User: The target is a DUF2203 domain-containing protein from a Halobacteriovoraceae bacterium, possibly just one domain of it. The binder is a 65-residue minibinder.

Target: MSNEAEVKTLNIFKIDENRSFTESEAYNLVNMLHIVTTKAKNKINSYSGQTQFHSRNPKEAEIYQAKLNEEIQKWSEKTRRLGAIPLSLYKVKIMAKEGGFFTWEFPSSELEWRP

Starting binder: DNIDDIDTLALFDPETGDYYLIVLTDKPAVAIRFTNVTEEEFKKLAKEIIRRAYENPNFLEELLQ

Backbone model:
């Protein structure tokens, strides 16, 4: 009987989407962006393939084109909510505390600092 | 289908041993940091939080207060 209860601590907070990042914090953000972008890319590729598969059926192709556009917008909004600024699909800038910004492009594991 | 997809991200920080549940909705994104939990405990707690946020759209705002 485990009645010496370990204190479980929950700390809940709003993410400030306008914050600036140290390099270490920016790499943590990149880890999140990898997950978000991988999921988005899988859906975007699927809808893009469906659009092409239905190329001779304009009503069906239009449905999948709309879903494709929605996924791009969702990726852009999630990226902003996490604190990055989309530059193009799968490419972002991340404001740096030490000045300038970092750029990151999926699927890179590296940041490029632009002071 | 008017049931909201509760959009979340689950992360593990190996340097601290902390787990994070990040809730990405049209409202401000919210992070929940879990300390002193196992992976199994995190999964149960995260599932319950997601369920409650689904059932009550104001759940996370109430927790922030």
């Amino acid at each position: 009987m485990s009645n010496e209860a370990e204190v479980k601590t929950l700390n809940i907070f709003k993410i400030d989407e306008n914050r600036s990042f140290t390099e270490s914090e920016a790499y943590n953000l990149v880890n999140m962006l990898h997950i978000v972008t991988t999921k988005a890319k899988n859906k975007i590729n699927s809808y893009s393939g469906q659009t092409q598969f239905h190329s001779r059926n304009p009503k069906e192709a239009e449905i999948y084109q709309a879903k494709l556009n929605e996924e791009i917008q969702k990726w852009s909004e999630k990226t902003r909510r996490l604190g990055a600024i989309p530059l193009s699909l799968y490419k972002v800038k991340i404001m740096a505390k030490e000045g300038g910004f970092f750029t990151w492009e999926f699927p890179s594991s590296e940041l490029e600092w632009r002071p | 289908d008017n049931i909201d997809d509760i959009d979340t991200l689950a992360l593990f920080d190996p340097e601290t041993g902390d787990y994070y549940l990040i809730v990405l909705t049209d409202k401000p994104a919210v992070a929940i940091r879990f300390t002193n939990v196992t992976e199994e405990e995190f999964k149960k707690l995260a599932k319950e939080i997601i369920r409650r946020a689904y059932e009550n759209p104001n759940f996370l705002e109430e927790l922030l207060q």

What is the site like?

Advisor: The target offers an extended stretch from V7 to I15, beside helices bearing hydrophobic M32, I35, V36 and L82 and basic K39, K78 and R81. The binder's third strand pairs with that stretch, while its first two strands face the helices. All structures and outcomes here are computed, not measured. Each variant is compared with the template, the best design so far.

User: Binder loop residue K27 grazes target R81. What does K27R do?

Advisor: Predicted affinity is about unchanged, so the template stays. Arginine forms salt bridges with target E17 and E77, without evident benefit, perhaps because exposed charges are already well hydrated.

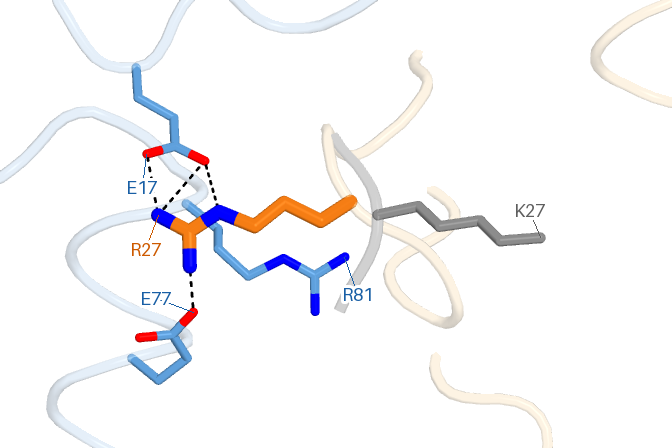
K27R near target E17, E77 and R81, with the old side chain gray, the new one orange and target residues blue. The close-ups each come from a single predicted structure, whose polar contacts are dashed; only those that persist from model to model count as bonds in the text.

User: What about I22R/L24A/K27E/A31V? In the strands, I22 touches target I15 and M32, L24 touches K78 and L82, and A31 pairs with F13. K27 skims R81.

Advisor: This variant falls far behind in the prediction, with no reliable binding mode. Putting charge into a hydrophobic patch while trimming its neighbor is a plausible cause, though no substitution is isolated.

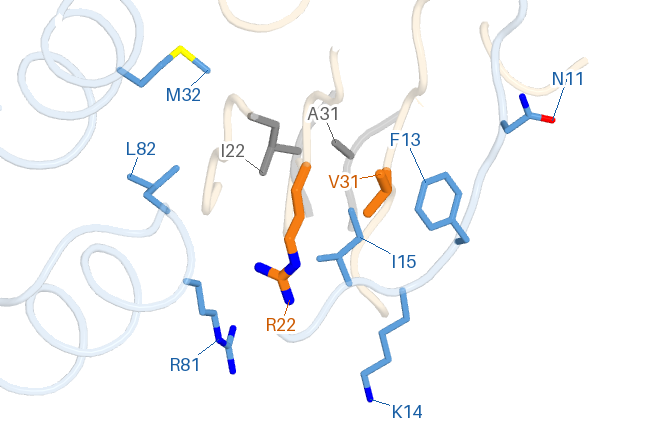
A31V and I22R with target F13, I15, M32 and L82.

User: Third-strand A29 rests against target I15, their backbones hydrogen-bonded. How does A29L fare?

Advisor: Predicted affinity is much lower, and no dependable complex emerges. Leucine probably needs more room than the paired strands allow.

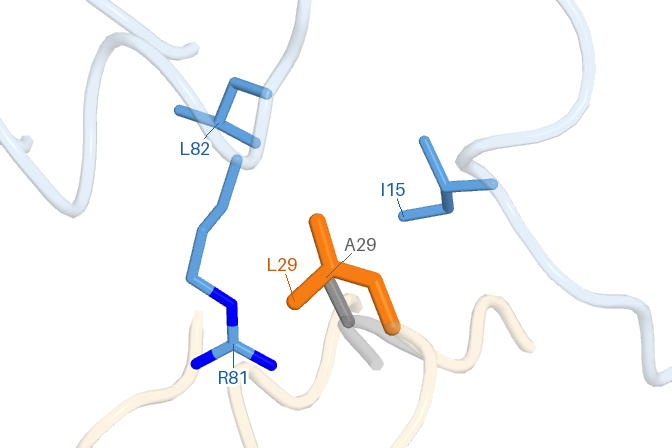
A29L with target I15, R81 and L82.

User: And L9R/L24H/A29V/E41Y? First-strand L9 contacts target M32, I35 and V36; L24 meets K78 and L82; A29 pairs with I15; helical E41 brushes K8.

Advisor: It underperforms badly in silico, leaving the binder's placement uncertain. Losing hydrophobic leucines and crowding position 29 could both contribute.

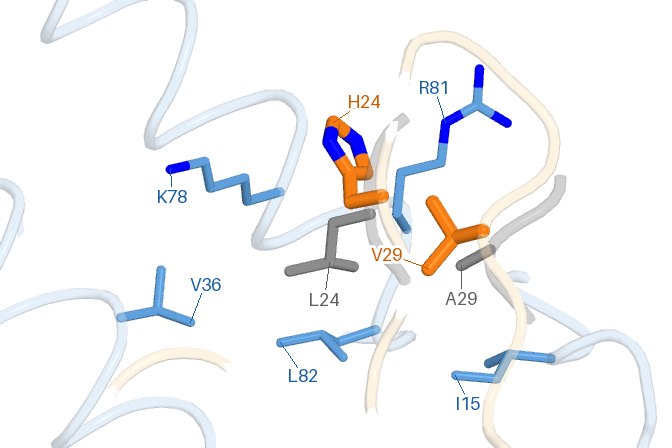
A29V and L24H laid onto the template's pose, with target I15, V36, K78, R81 and L82.

User: Next is T25S/K27E/A29V/E41G. Loop residues T25 and K27 lightly touch target R81, A29 lies against I15, and E41 grazes K8.

Advisor: It comes out behind in the prediction. Binder V29 keeps its backbone pairing and also meets target R81, S25 and E27 stay marginal, and G41 has no lasting contact. The cause cannot be assigned from this variant.

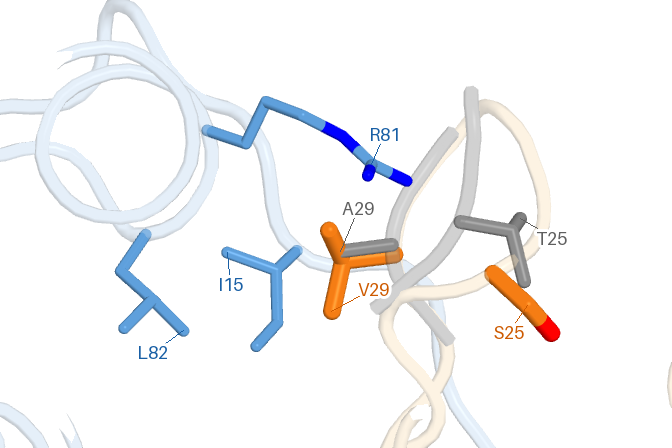
A29V and T25S beside target I15, R81 and L82.

User: What about A29V alone, at that same contact with target I15?

Advisor: Predicted affinity is lower. Valine reaches target R81, but binder R33 loses its contact with target N11. Together with the leucine result, this suggests that extra bulk here disturbs the strand's fit.

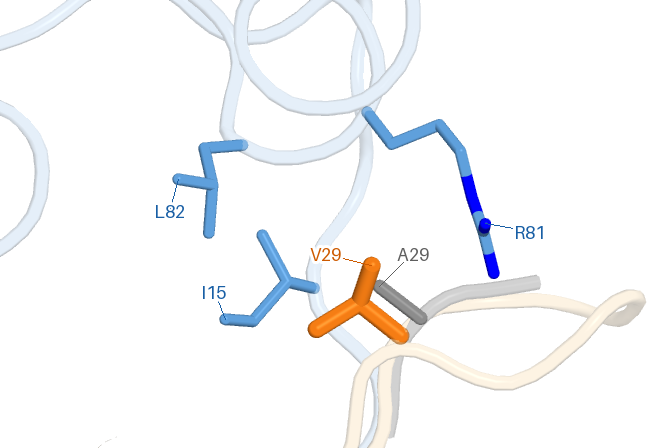
A29V with target I15, R81 and L82.

User: How about F12Y/L24V/K27R/A31L? First-strand F12 has no persistent target contact, L24 touches target K78 and L82, K27 skims R81, and A31 contacts F13 and I15.

Advisor: It outperforms in silico and becomes the template. V24 adds target M32, R27 makes a backbone hydrogen bond with R81, L31 keeps only its pairing with F13, and Y12 stays uninvolved. Binder D7 gains a salt bridge to target K39, while binder L9, L11 and P28 shed contacts. The binder may sit better overall, but no single substitution earns the credit.

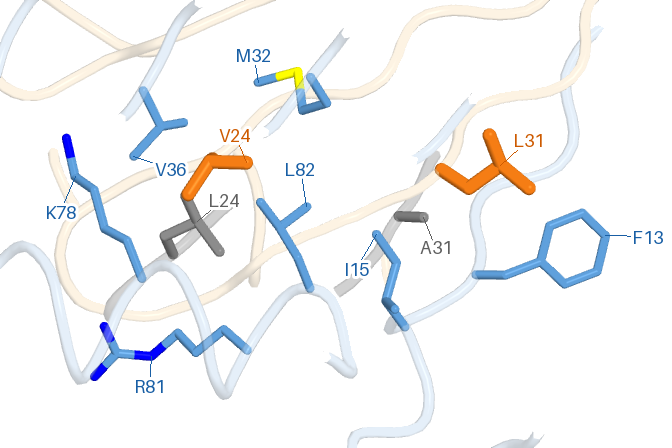
A31L and L24V with target F13, I15, M32, K78 and L82.

User: In the opening loop, D4 brushes target K39 and K43, and I6 has a backbone hydrogen bond with K39. What does D4T/I6L do?

Advisor: The pair is predicted to be damaging. L6 keeps that bond, but T4 has no stable contact, and binder D5 loses its backbone bond with target K78. Removing negative charge near lysines may be responsible.

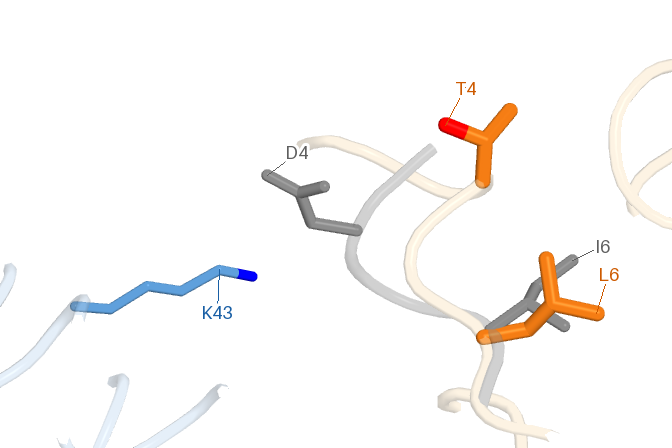
I6L and D4T with target K43.

User: L64, in the binder's second helix, lies against target I12, F13 and K14. What happens with L64F?

Advisor: Predicted affinity is far lower. Phenylalanine touches the same residues, yet binder R27 loses its bond with target R81 and binder V30 loses target I12. The ring may push neighboring parts out of place.

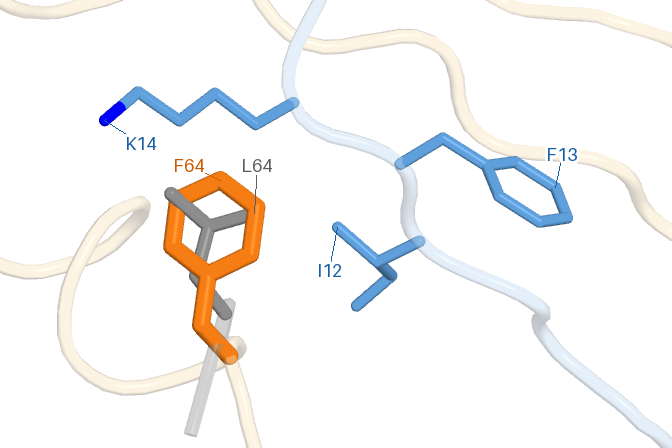
L64F with target I12, F13 and K14.

User: Loop residue N36 has no consistent partner on the target. And N36G?

Advisor: It is predicted to be tolerated, with no gain, so the template stands. Glycine only skims target E6, V7 and K8, suggesting the asparagine contributes little.

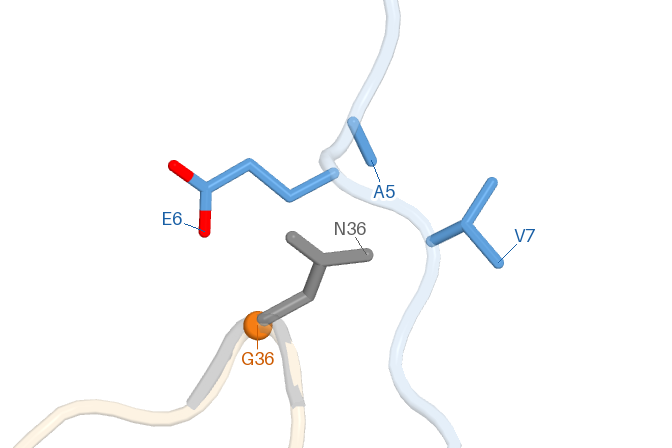
N36G near target A5, E6 and V7.

User: First-strand D7 touches target V36 and forms salt bridges with K39 and K78, while third-strand V30 contacts I12. What of D7L/V30M?

Advisor: It comes out far behind in the prediction, without a trustworthy arrangement. Leucine cannot balance the lysines' charge, a likely cost, although methionine may also fit poorly.

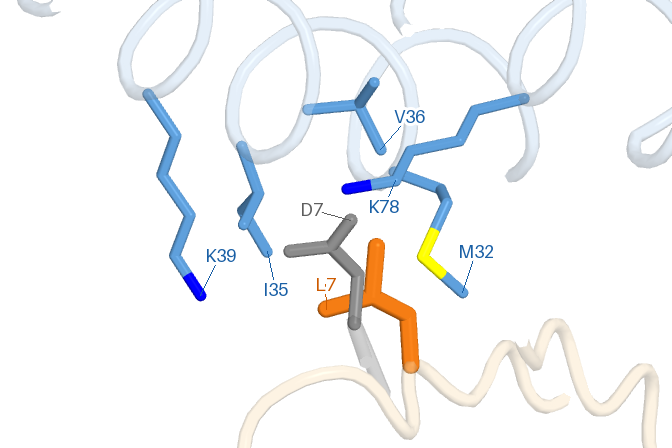
D7L among target M32, I35, V36, K39 and K78.

User: And D7H/L64F, changing the aspartate between those lysines and the leucine on target I12, F13 and K14?

Advisor: Predicted affinity is much lower, and the docking is unresolved. L64F alone is already very costly but retains a defined complex, so losing the acid probably adds to the disruption.

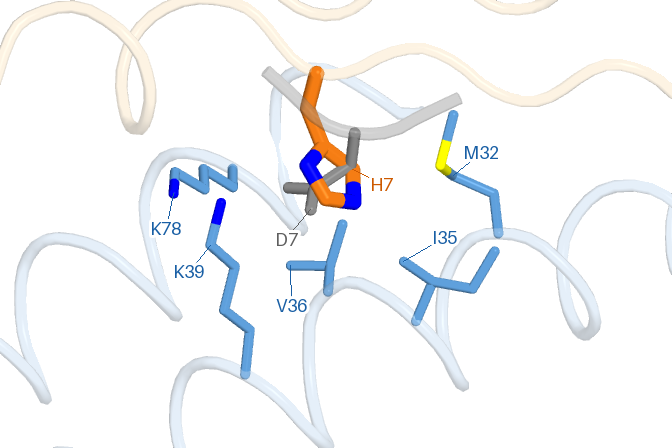
D7H among target M32, I35, V36, K39 and K78.

User: In this template, second-strand I22 contacts just target M32. What does I22L do?

Advisor: It is predicted to be advantageous and is carried forward. Leucine touches target I15 and L82 as well as M32. Branching farther from the backbone apparently lets it fill this hydrophobic patch better.

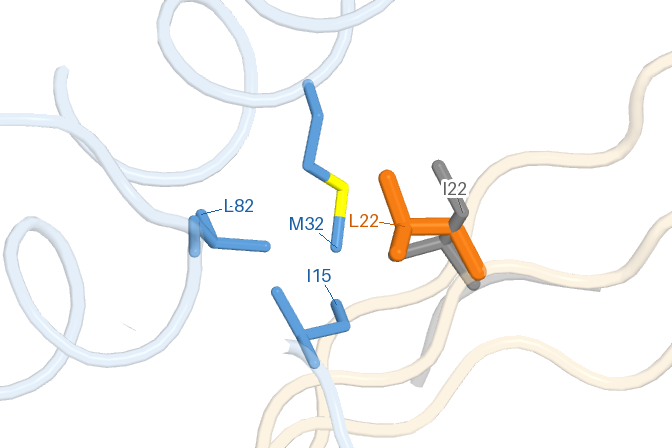
I22L with target I15, M32 and L82.

User: Then L22D, replacing that leucine amid target I15, M32 and L82?

Advisor: It underperforms in silico. Aspartate keeps only a faint contact with target M32, and its short, charged side chain is probably ill suited to nonpolar surroundings.

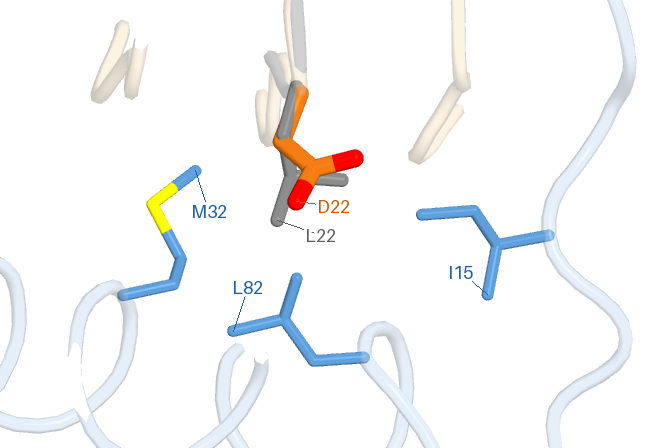
L22D with target I15, M32 and L82.

User: Third-strand R33 pairs with and hydrogen-bonds to target N11 and touches F13; L64 meets I12, F13 and K14. How does R33Q/L64E fare?

Advisor: It comes out level in the prediction and is not adopted. Q33 preserves arginine's contacts, and E64 retains target I12 and K14, though binder R27 loses its bond with target R81. Position 64 may object to a bulky ring more than to polarity.

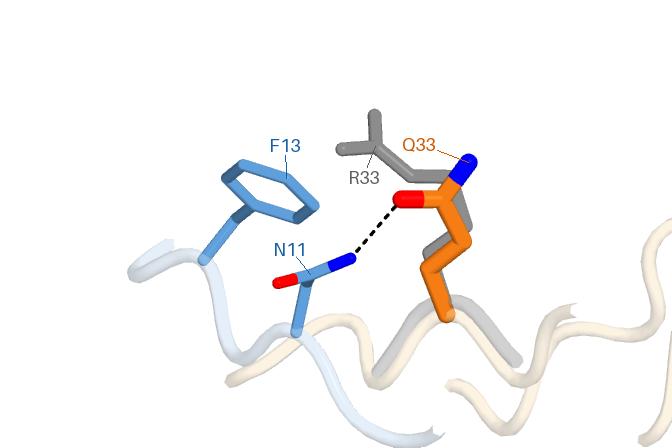
R33Q with target N11 and F13.

User: First-strand T8 grazes target M32 and I35, and third-strand T35 pairs with T9. What about T8A/T35A?

Advisor: Predicted affinity is higher, making this the template. Both alanines keep those contacts, while binder R33 loses target F13. The contacts do not explain the gain.

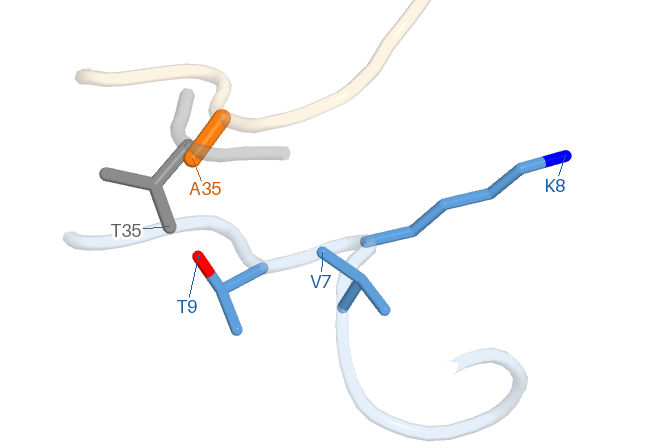
T35A with target V7, K8 and T9.

User: Consider V23A/R27Q/P28I/L60F. Second-strand V23 skims target M32, R27 has a backbone bond with R81, third-strand P28 grazes R81, and helical L60 brushes I12.

Advisor: This variant comes out ahead in the prediction and is kept. I28 rests against target K14, Q27 retains the bond, and A23 and F60 remain peripheral. Binder V24 gains target R81, and binder A29 gains target L82. Replacing proline may regularize the strand, but its effect is not isolated.

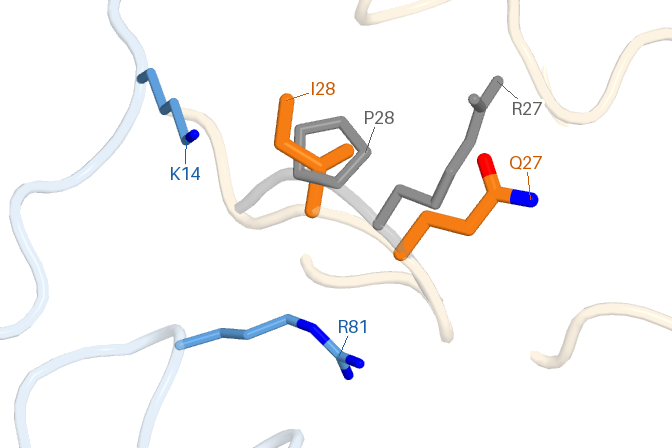
R27Q and P28I with target K14 and R81.

User: Which design is best overall?

Advisor: That last variant, with a confidently modelled interface and far higher predicted affinity than the start.

Final binder: DNIDDIDALALYDPETGDYYLLAVTDQIAVLIRFANVTEEEFKKLAKEIIRRAYENPNFFEELLQ

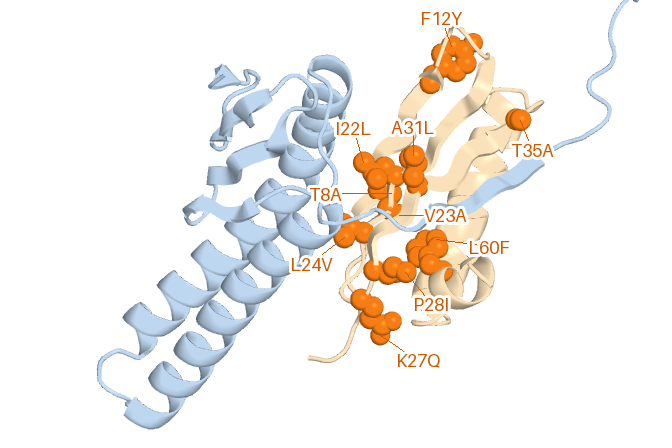
The final complex, with the target pale blue, the binder pale orange and side chains differing from the start as orange spheres.

User: What does this target want from a binder?

Advisor: The predictions favor a strand whose backbone pairs with target T9, N11, F13 and I15, through binder positions 35, 33, 31 and 29. Alanine suits 29, while the designs accommodate leucine at 31, glutamine at 33 and alanine at 35. Hydrophobic binder residues V30, I32, F34, L63 and L64 cover target L10 and I12.

Against the helices, the predictions favor aliphatic side chains at binder 9, 22 and 24 around target M32, I35 and L82, particularly leucine at 22. Aspartate at binder 7 appears to suit target K39 and K78, though it is only ever replaced alongside another residue. The backbone of binder loop 25–27 engages target R81.

They disfavor enlarging binder position 29, putting charge at 22, placing phenylalanine at 64 and, less certainly, removing the acids at 4 and 7.